The target is a maleylpyruvate isomerase from Actinomycetes, possibly just one domain of the protein, and the binder is an antibody Fv.

Target sequence: MSQPTRAALEWVRDDYEDLVRDADPRHLEAPSHGTRWTNRELLFHMWFGQRIARVMVPVMGGFSRLPAAVSHRYATALTWATAPYEWVNYAGSVAGARFAGLERARRWMARDTDWLLRWGEGASDADLGRGMSVPAGWDPYFQPWMSRAELLTWAPEHYRHHRRQLTLDRP

Starting Fv: VH: EVQLVQSGAEVKKPGASVKVSCKASGFTNKSGKYHWVRQRPGQGLEWIGWIRGGDGSTMFDPKFQGKARITVDASISTAYLELSRLRSDDTAVYYCSRKSLLYWGQGTLVTVSS VL: AVVMTQTPLSLPVTLGQPASISCKSSQSLLSPVGEEVLNWFQQRPGQSPKRLIYLLDILSSGVPDRFSGSGSGTDFTLKISRVEAEDLGVYYCWQDLNKRITFGQGTKLEIK

Structure prediction before any mutation:
């Protein structure tokens, strides 16, 4: 994978470590800016983006070996499920933050990001070029077709987008 | 309410050492970073270094490497800055800070004069 | 080491008028994820520093919206749209891109 992408993933891992370790419990329950989540729930969601990237690497590998129409039909079907997906995404982050907690999310972020780093370093240009159609409406940074290389750049961008929505220093 | 309370002012002679304490209260996370920053009279801010409470790892500005020692006692949520071989130009207010320099102690004046 | 250079070092102002402070870094403050890791402090006489702005343009809690930050790469600006008497003090830019912190020299804001 490219050096800028590797540096971004390493930065994300280190930044999340500090965010969680230095969080003031009173600020965790404050609303985030521009989302329906508290800071606690948003921090959990920030990890979940990395898990999605990790899961999608083998999924893209599988779909890229099939005719393009297969992933197109799959992405189209998932687009029809956008409203249920948005509810699951919201409720999953609320539940995950409440029951799994941020200490687990911190450890999972490190593990999932390290997995992406190791996989990306070992991947050939051909492996990185594999991709599939995705439901672009599910995330503002998705495109209708994404390669694994673009997925690896998406994960830090998803993190950065939500990082600016945190209000951890506000009452 | 979070607070950082530092030890009182110190007067030292050149060549001596000083140890400044910074007690944190109201923070639930004992593993966070303590930063030390100094401000000499009429001058700007100088970052000294940090210590992470959870594992004791440190980082220093090269200017203070070998002169400053930073330690932490996580059981009482207290960080320490020790300066050795004091010189008159070490006269300054020394601050501790946490949460990426969001919370600050009240400062400790260390005066070094013969 | 990243060197932070502020101009001016002393800025006399008239109450109610705008003020602008420049900060230049010796290297880009763009993080690997595309954030400008540039922060601003205010230090009033006899007080500890107070964080005004972090990540280029995000106001810290309790900071009035007459303060704003902008810039990119190596050139950054703190603006006060209308200076009030409580704004007296010294303003510092600073960066923490690689877990090491460096400060600008400070800009003393003085009311004429």

Numbering runs sequentially along each chain rather than following an antibody scheme, and binder residues always carry a VH or VL label. The site joins two stretches of the target. One is helical and near the N terminus, with exposed W11 followed by D18, R21, D22 and H27. The other is a helix bearing R160 and R164 that runs into a C-terminal loop around D169. Every structure here is computed, and every gain, loss or lack of change is an estimate rather than a measurement.

We begin with VH K30->T + VH K99->Q. VH K30, in CDR-H1, has no stable contact, while VH K99, in CDR-H3, hydrogen-bonds to target H27 and the backbone of L168. Predicted binding is much stronger, and this variant becomes the current lead. VH T30 stays out of contact, and VH Q99 keeps only the L168 bond. Nearby, VH Y103 now packs against H27, and VH G32 forms a main-chain hydrogen bond with R21. Removing the lysines may let the loops settle closer, but neither mutation can be credited alone.

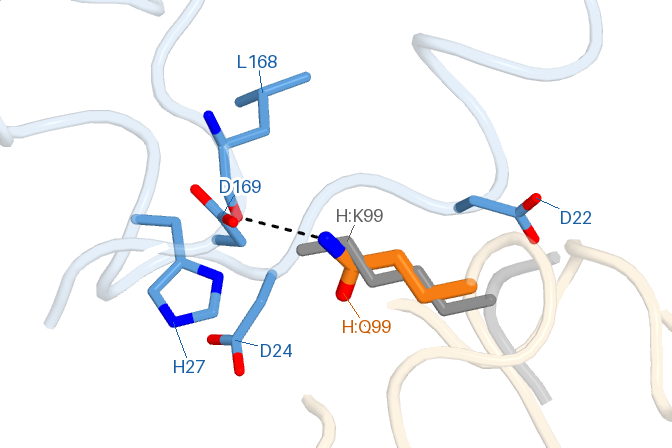
VH K99->Q beside target D22, D24, H27, L168 and D169, with the old side chain gray, the new one orange and target residues blue. Throughout, dashed lines are the polar contacts of just the one model drawn; only those that persist from model to model count as bonds in the text.

Next is VH S31->N, at a CDR-H1 serine that only grazes target R21 in this comparison. Predicted affinity is essentially unchanged, so the current lead stands. The asparagine grazes R21 too, suggesting that one small polar group serves about as well as another.

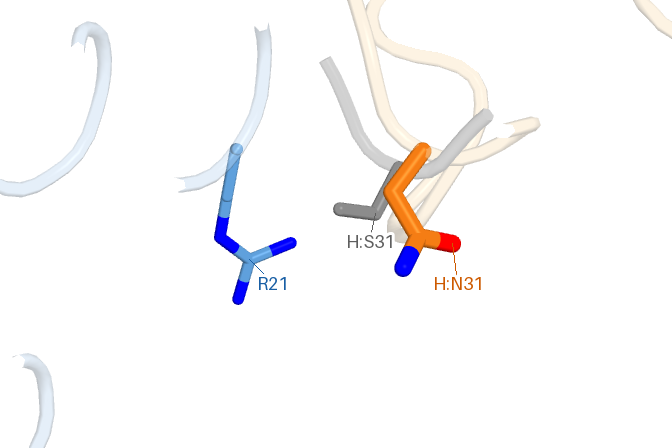
VH S31->N with target R21.

VL V37->L lengthens a CDR-L1 side chain that has no consistent contact with the target. The modelled interface improves, and the mutation is carried forward. The leucine just reaches target W11. The contact is light, but extra aliphatic surface beside an exposed indole is a plausible source of the gain.

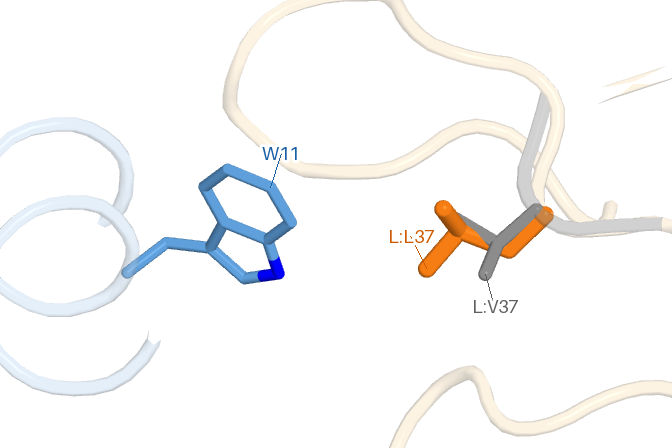
VL V37->L with target W11.

In the same loop comes VL V33->P + VL G34->R. VL V33 packs against target A8, W11 and R160, and its backbone hydrogen-bonds to R160, which VL G34 only brushes. The pair is predicted to impair binding severely and is dropped. The proline lies against P156, E157 and R160, without the A8 and W11 packing or the backbone bond, and the arginine pairs with E157. Across the interface, hydrogen bonds to D22, H27 and L168 disappear. Adding a rigid residue while removing a flexible one probably reshapes the loop, at a cost the new salt bridge cannot repay.

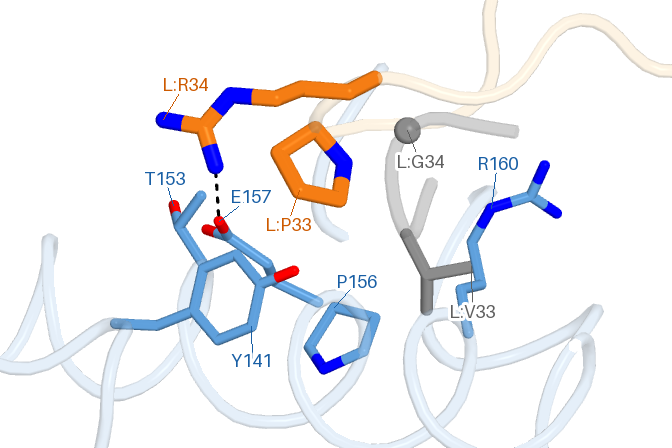
VL V33->P + VL G34->R with target Y141, T153, P156, E157 and R160, the old binder overlaid on the new pose.

VH T28->W + VL P32->V alters both CDR1 loops. VH T28 rests on target P25, and VL P32 on A7 and W11. Predicted binding is far weaker, and the current lead is kept. The variant has no reliable pose, so its contacts cannot explain the result. The tryptophan's bulk and the loss of the proline's constraint are both only guesses.

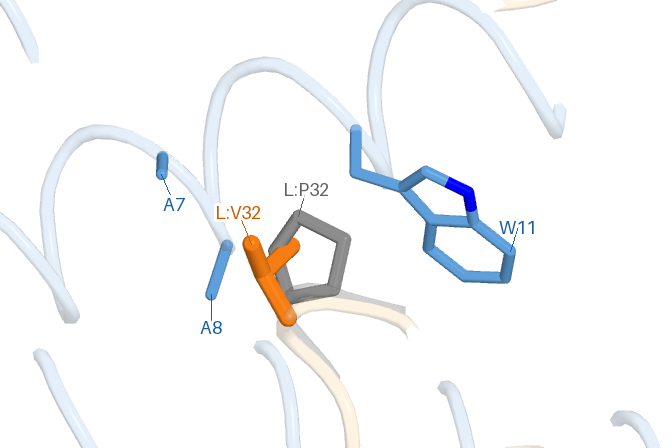
VL P32->V with target A7, A8 and W11.

Then comes VH S31->W + VH R98->G. Here the serine is modelled packing against and hydrogen-bonding to target R21, while VH R98, in CDR-H3, forms a salt bridge with D22. This combination is expected to hurt and is not kept. The tryptophan hardly meets R21, the glycine makes no lasting contact, and VH N29 loses its bond to the V20 backbone. Lost polar contacts or a looser CDR-H3 could be responsible.

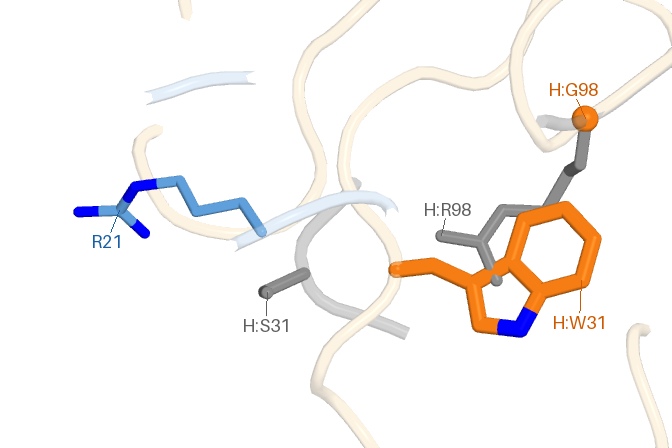
VH S31->W + VH R98->G with target R21, the old binder overlaid on the new pose.

VL L37->Y puts an aromatic ring in place of the leucine that skims target W11. The modelled interface deteriorates sharply, so leucine stays. The tyrosine actually packs more fully on W11, which means contact alone does not explain the loss. Perhaps valine underfills this space, leucine fits, and a rigid ring with a hydroxyl is too much.

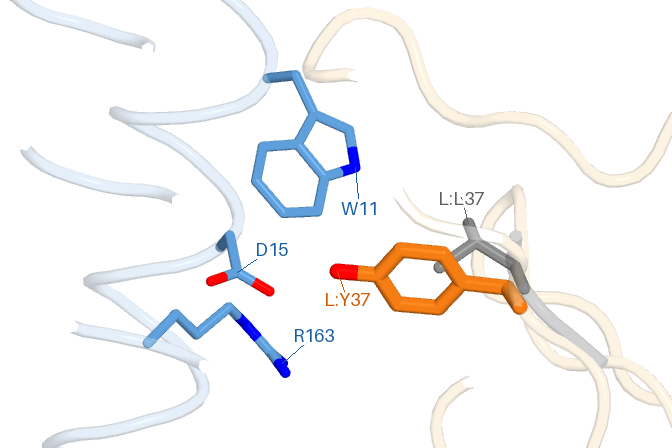
VL L37->Y with target W11, D15 and R163.

VH G32->H + VL S61->H changes both ends of the interface. VH G32 has its main-chain bond to target R21, while VL S61, in CDR-L2, packs on D169 and R170 and bonds to D169 through its backbone. Predicted affinity stays about level, and the current lead is unchanged. VH H32 gives up R21 to pack on D22 and D24 and bond to the D22 backbone. VL H61 keeps the serine's contacts and adds P171. Salt bridges to R21 and D22 appear while hydrogen bonds to V20, D22 and L168 vanish, so gains and losses may cancel.

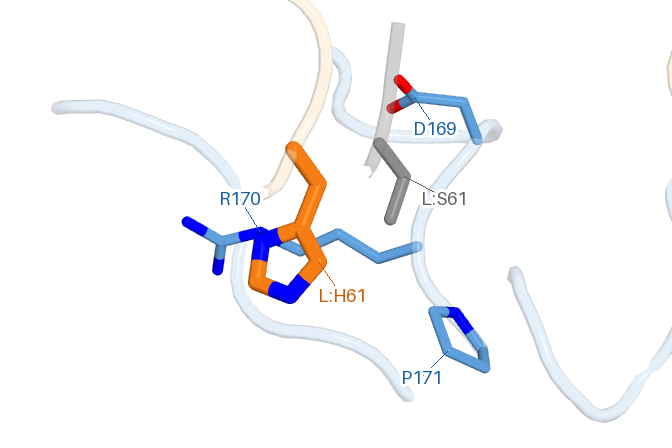
VL S61->H with target D169, R170 and P171.

In CDR-H3, VH R98->D + VH Q99->Y replaces the arginine paired with target D22 and the glutamine that packs on D22 and bonds to the L168 backbone. Predicted binding is much the same, and neither mutation is adopted. The aspartate finds no partner. The tyrosine keeps the glutamine's contacts, adds packing on A23 and hydrogen-bonds to H27, while CDR-H1 trades bonds at V20, R21 and D22 for bonds at D24 and R26. Either the arginine's salt bridge matters little or these new contacts make up for it.

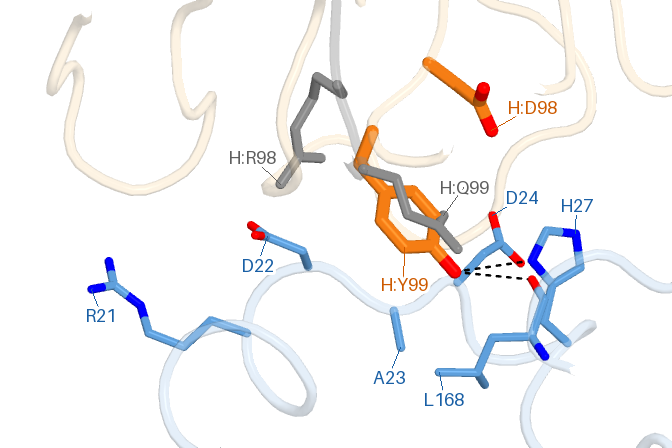
VH Q99->Y + VH R98->D with target R21, D22, A23, D24, H27 and L168.

VH K33->M + VL S31->L makes two polar positions hydrophobic. VH K33 forms a salt bridge with target D18 and bonds to D22 through its backbone, and VL S31 sits against W11. Predicted affinity is much lower, and the variant is discarded. Methionine keeps the backbone bond but cannot pair with D18, and leucine packs on W11 as serine did. The VH G32 bond to R21 and the VH Y103 contacts with H27 also go. The missing charge is a likely cause, though crowding at W11 could contribute.

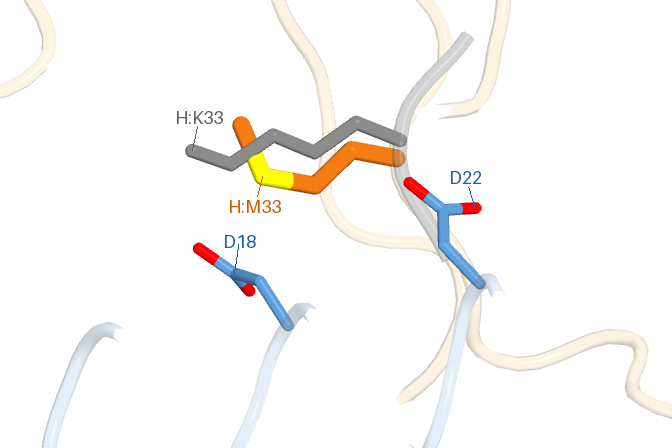
VH K33->M with target D18 and D22.

VL S60->D changes a CDR-L2 serine at the very edge of target D169. The mutation is predicted to impair binding and is left behind. The new carboxylate lies close to that of D169, so repulsion is the natural explanation.

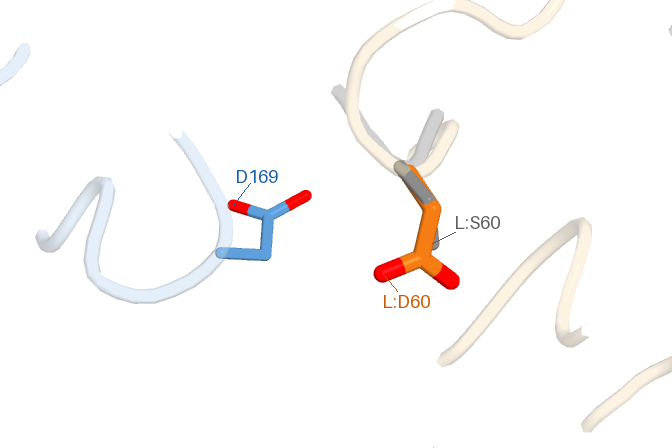
VL S60->D with target D169.

VL P32->Y + VL S60->H revisits that serine beside target D169, along with the proline on A7 and W11. Modelled binding is much weaker, so the current lead holds. The histidine packs on and hydrogen-bonds to D169, but neighboring VL S61 stops packing there. The tyrosine covers A7 and A8 and leaves W11, although VL L37 moves closer to it. Both variants lacking this proline fare badly, which points to its ring being useful, but each carries a second mutation.

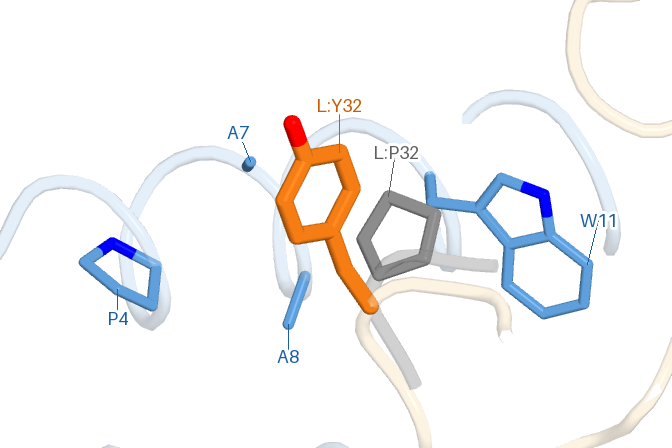
VL P32->Y with target P4, A7, A8 and W11.

VH G32->A + VL E36->N combines a change at the glycine bonded to the target R21 backbone with one at a CDR-L1 glutamate that has no regular contact. Predicted affinity is higher, and this becomes the current lead. Unlike the earlier histidine, alanine keeps the R21 bond while packing on D22. VL N36 remains out of contact. VH N29 switches from the V20 backbone to A23, VH S31 bonds to the R21 backbone, and VH R52 pairs with D22. Against that, VH Q99 releases L168 and VL R51 loses its salt bridge to D169. The methyl may seat CDR-H1 better, though the asparagine could help indirectly.

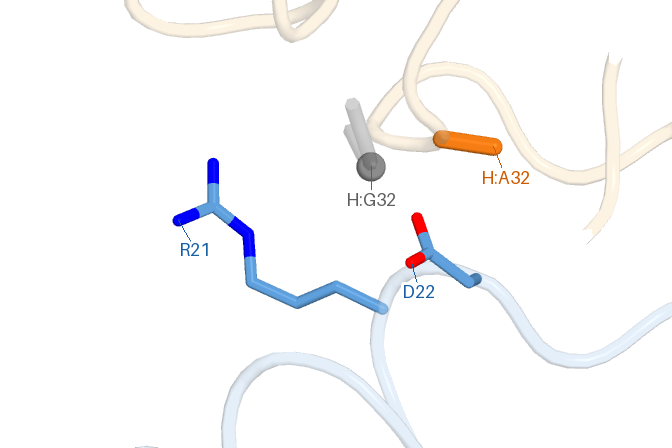
VH G32->A with target R21 and D22.

VH L102->Y enlarges a CDR-H3 residue that packs on target D169. The modelled interface is neither better nor worse to any real degree, and leucine is retained. The tyrosine spans H27, D169 and P171, but VL S61 loses its backbone bond to D169, which may offset the wider coverage.

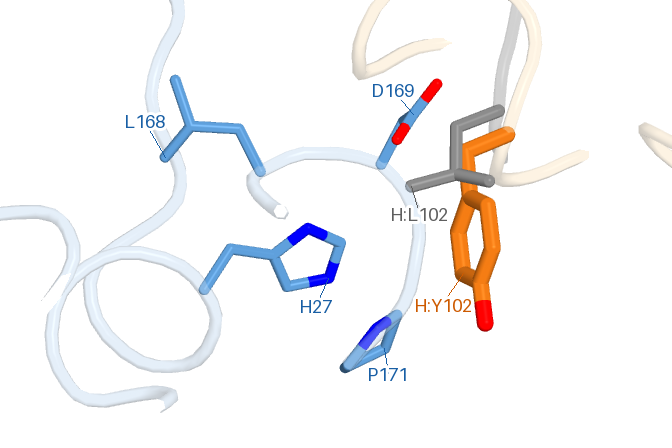
VH L102->Y with target H27, L168, D169 and P171.

The best design overall is therefore VH K30->T + VH G32->A + VH K99->Q + VL E36->N + VL V37->L. Its interface is modelled with confidence, and its predicted binding is much stronger than that of the starting Fv.

Final Fv: VH: EVQLVQSGAEVKKPGASVKVSCKASGFTNTSAKYHWVRQRPGQGLEWIGWIRGGDGSTMFDPKFQGKARITVDASISTAYLELSRLRSDDTAVYYCSRQSLLYWGQGTLVTVSS VL: AVVMTQTPLSLPVTLGQPASISCKSSQSLLSPVGENLLNWFQQRPGQSPKRLIYLLDILSSGVPDRFSGSGSGTDFTLKISRVEAEDLGVYYCWQDLNKRITFGQGTKLEIK

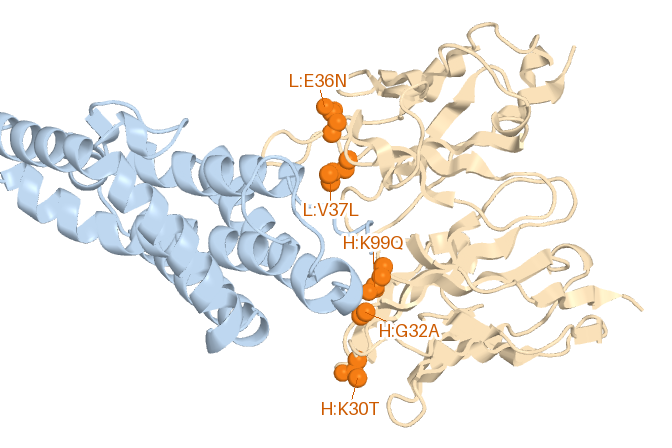
The whole final complex, with the target pale blue, the binder pale orange and side chains that differ from the start as orange spheres.

Around target A7, A8 and W11, the predictions favor compact side chains: serine at VL 31, proline at VL 32, valine at VL 33 and leucine at VL 37. Along R21 and D22 they favor close backbone pairing from CDR-H1, with a small polar residue at VH 31 and probably alanine at VH 32. Near H27, the preferred arrangement has neutral VH Q99 and aromatic VH Y103.

The charged patches are modelled with complementary partners. VH K33, VH R52 and VL K99 meet target D18, VH D55 meets R21, and VL E35 and VL D57 meet the R160 and R164 patch. Of these, only VH K33 is mutated here, and never alone. Target D169 is held by neutral packing and a backbone bond, through VH L102, VL Y54 and VL S61.

The predictions argue against an acid beside D169, aromatic bulk near W11, disturbing the CDR-L1 tip and, less certainly, removing the lysine at D18. They favor modest side chains that preserve the existing loop contacts over larger ones that simply touch more of the target.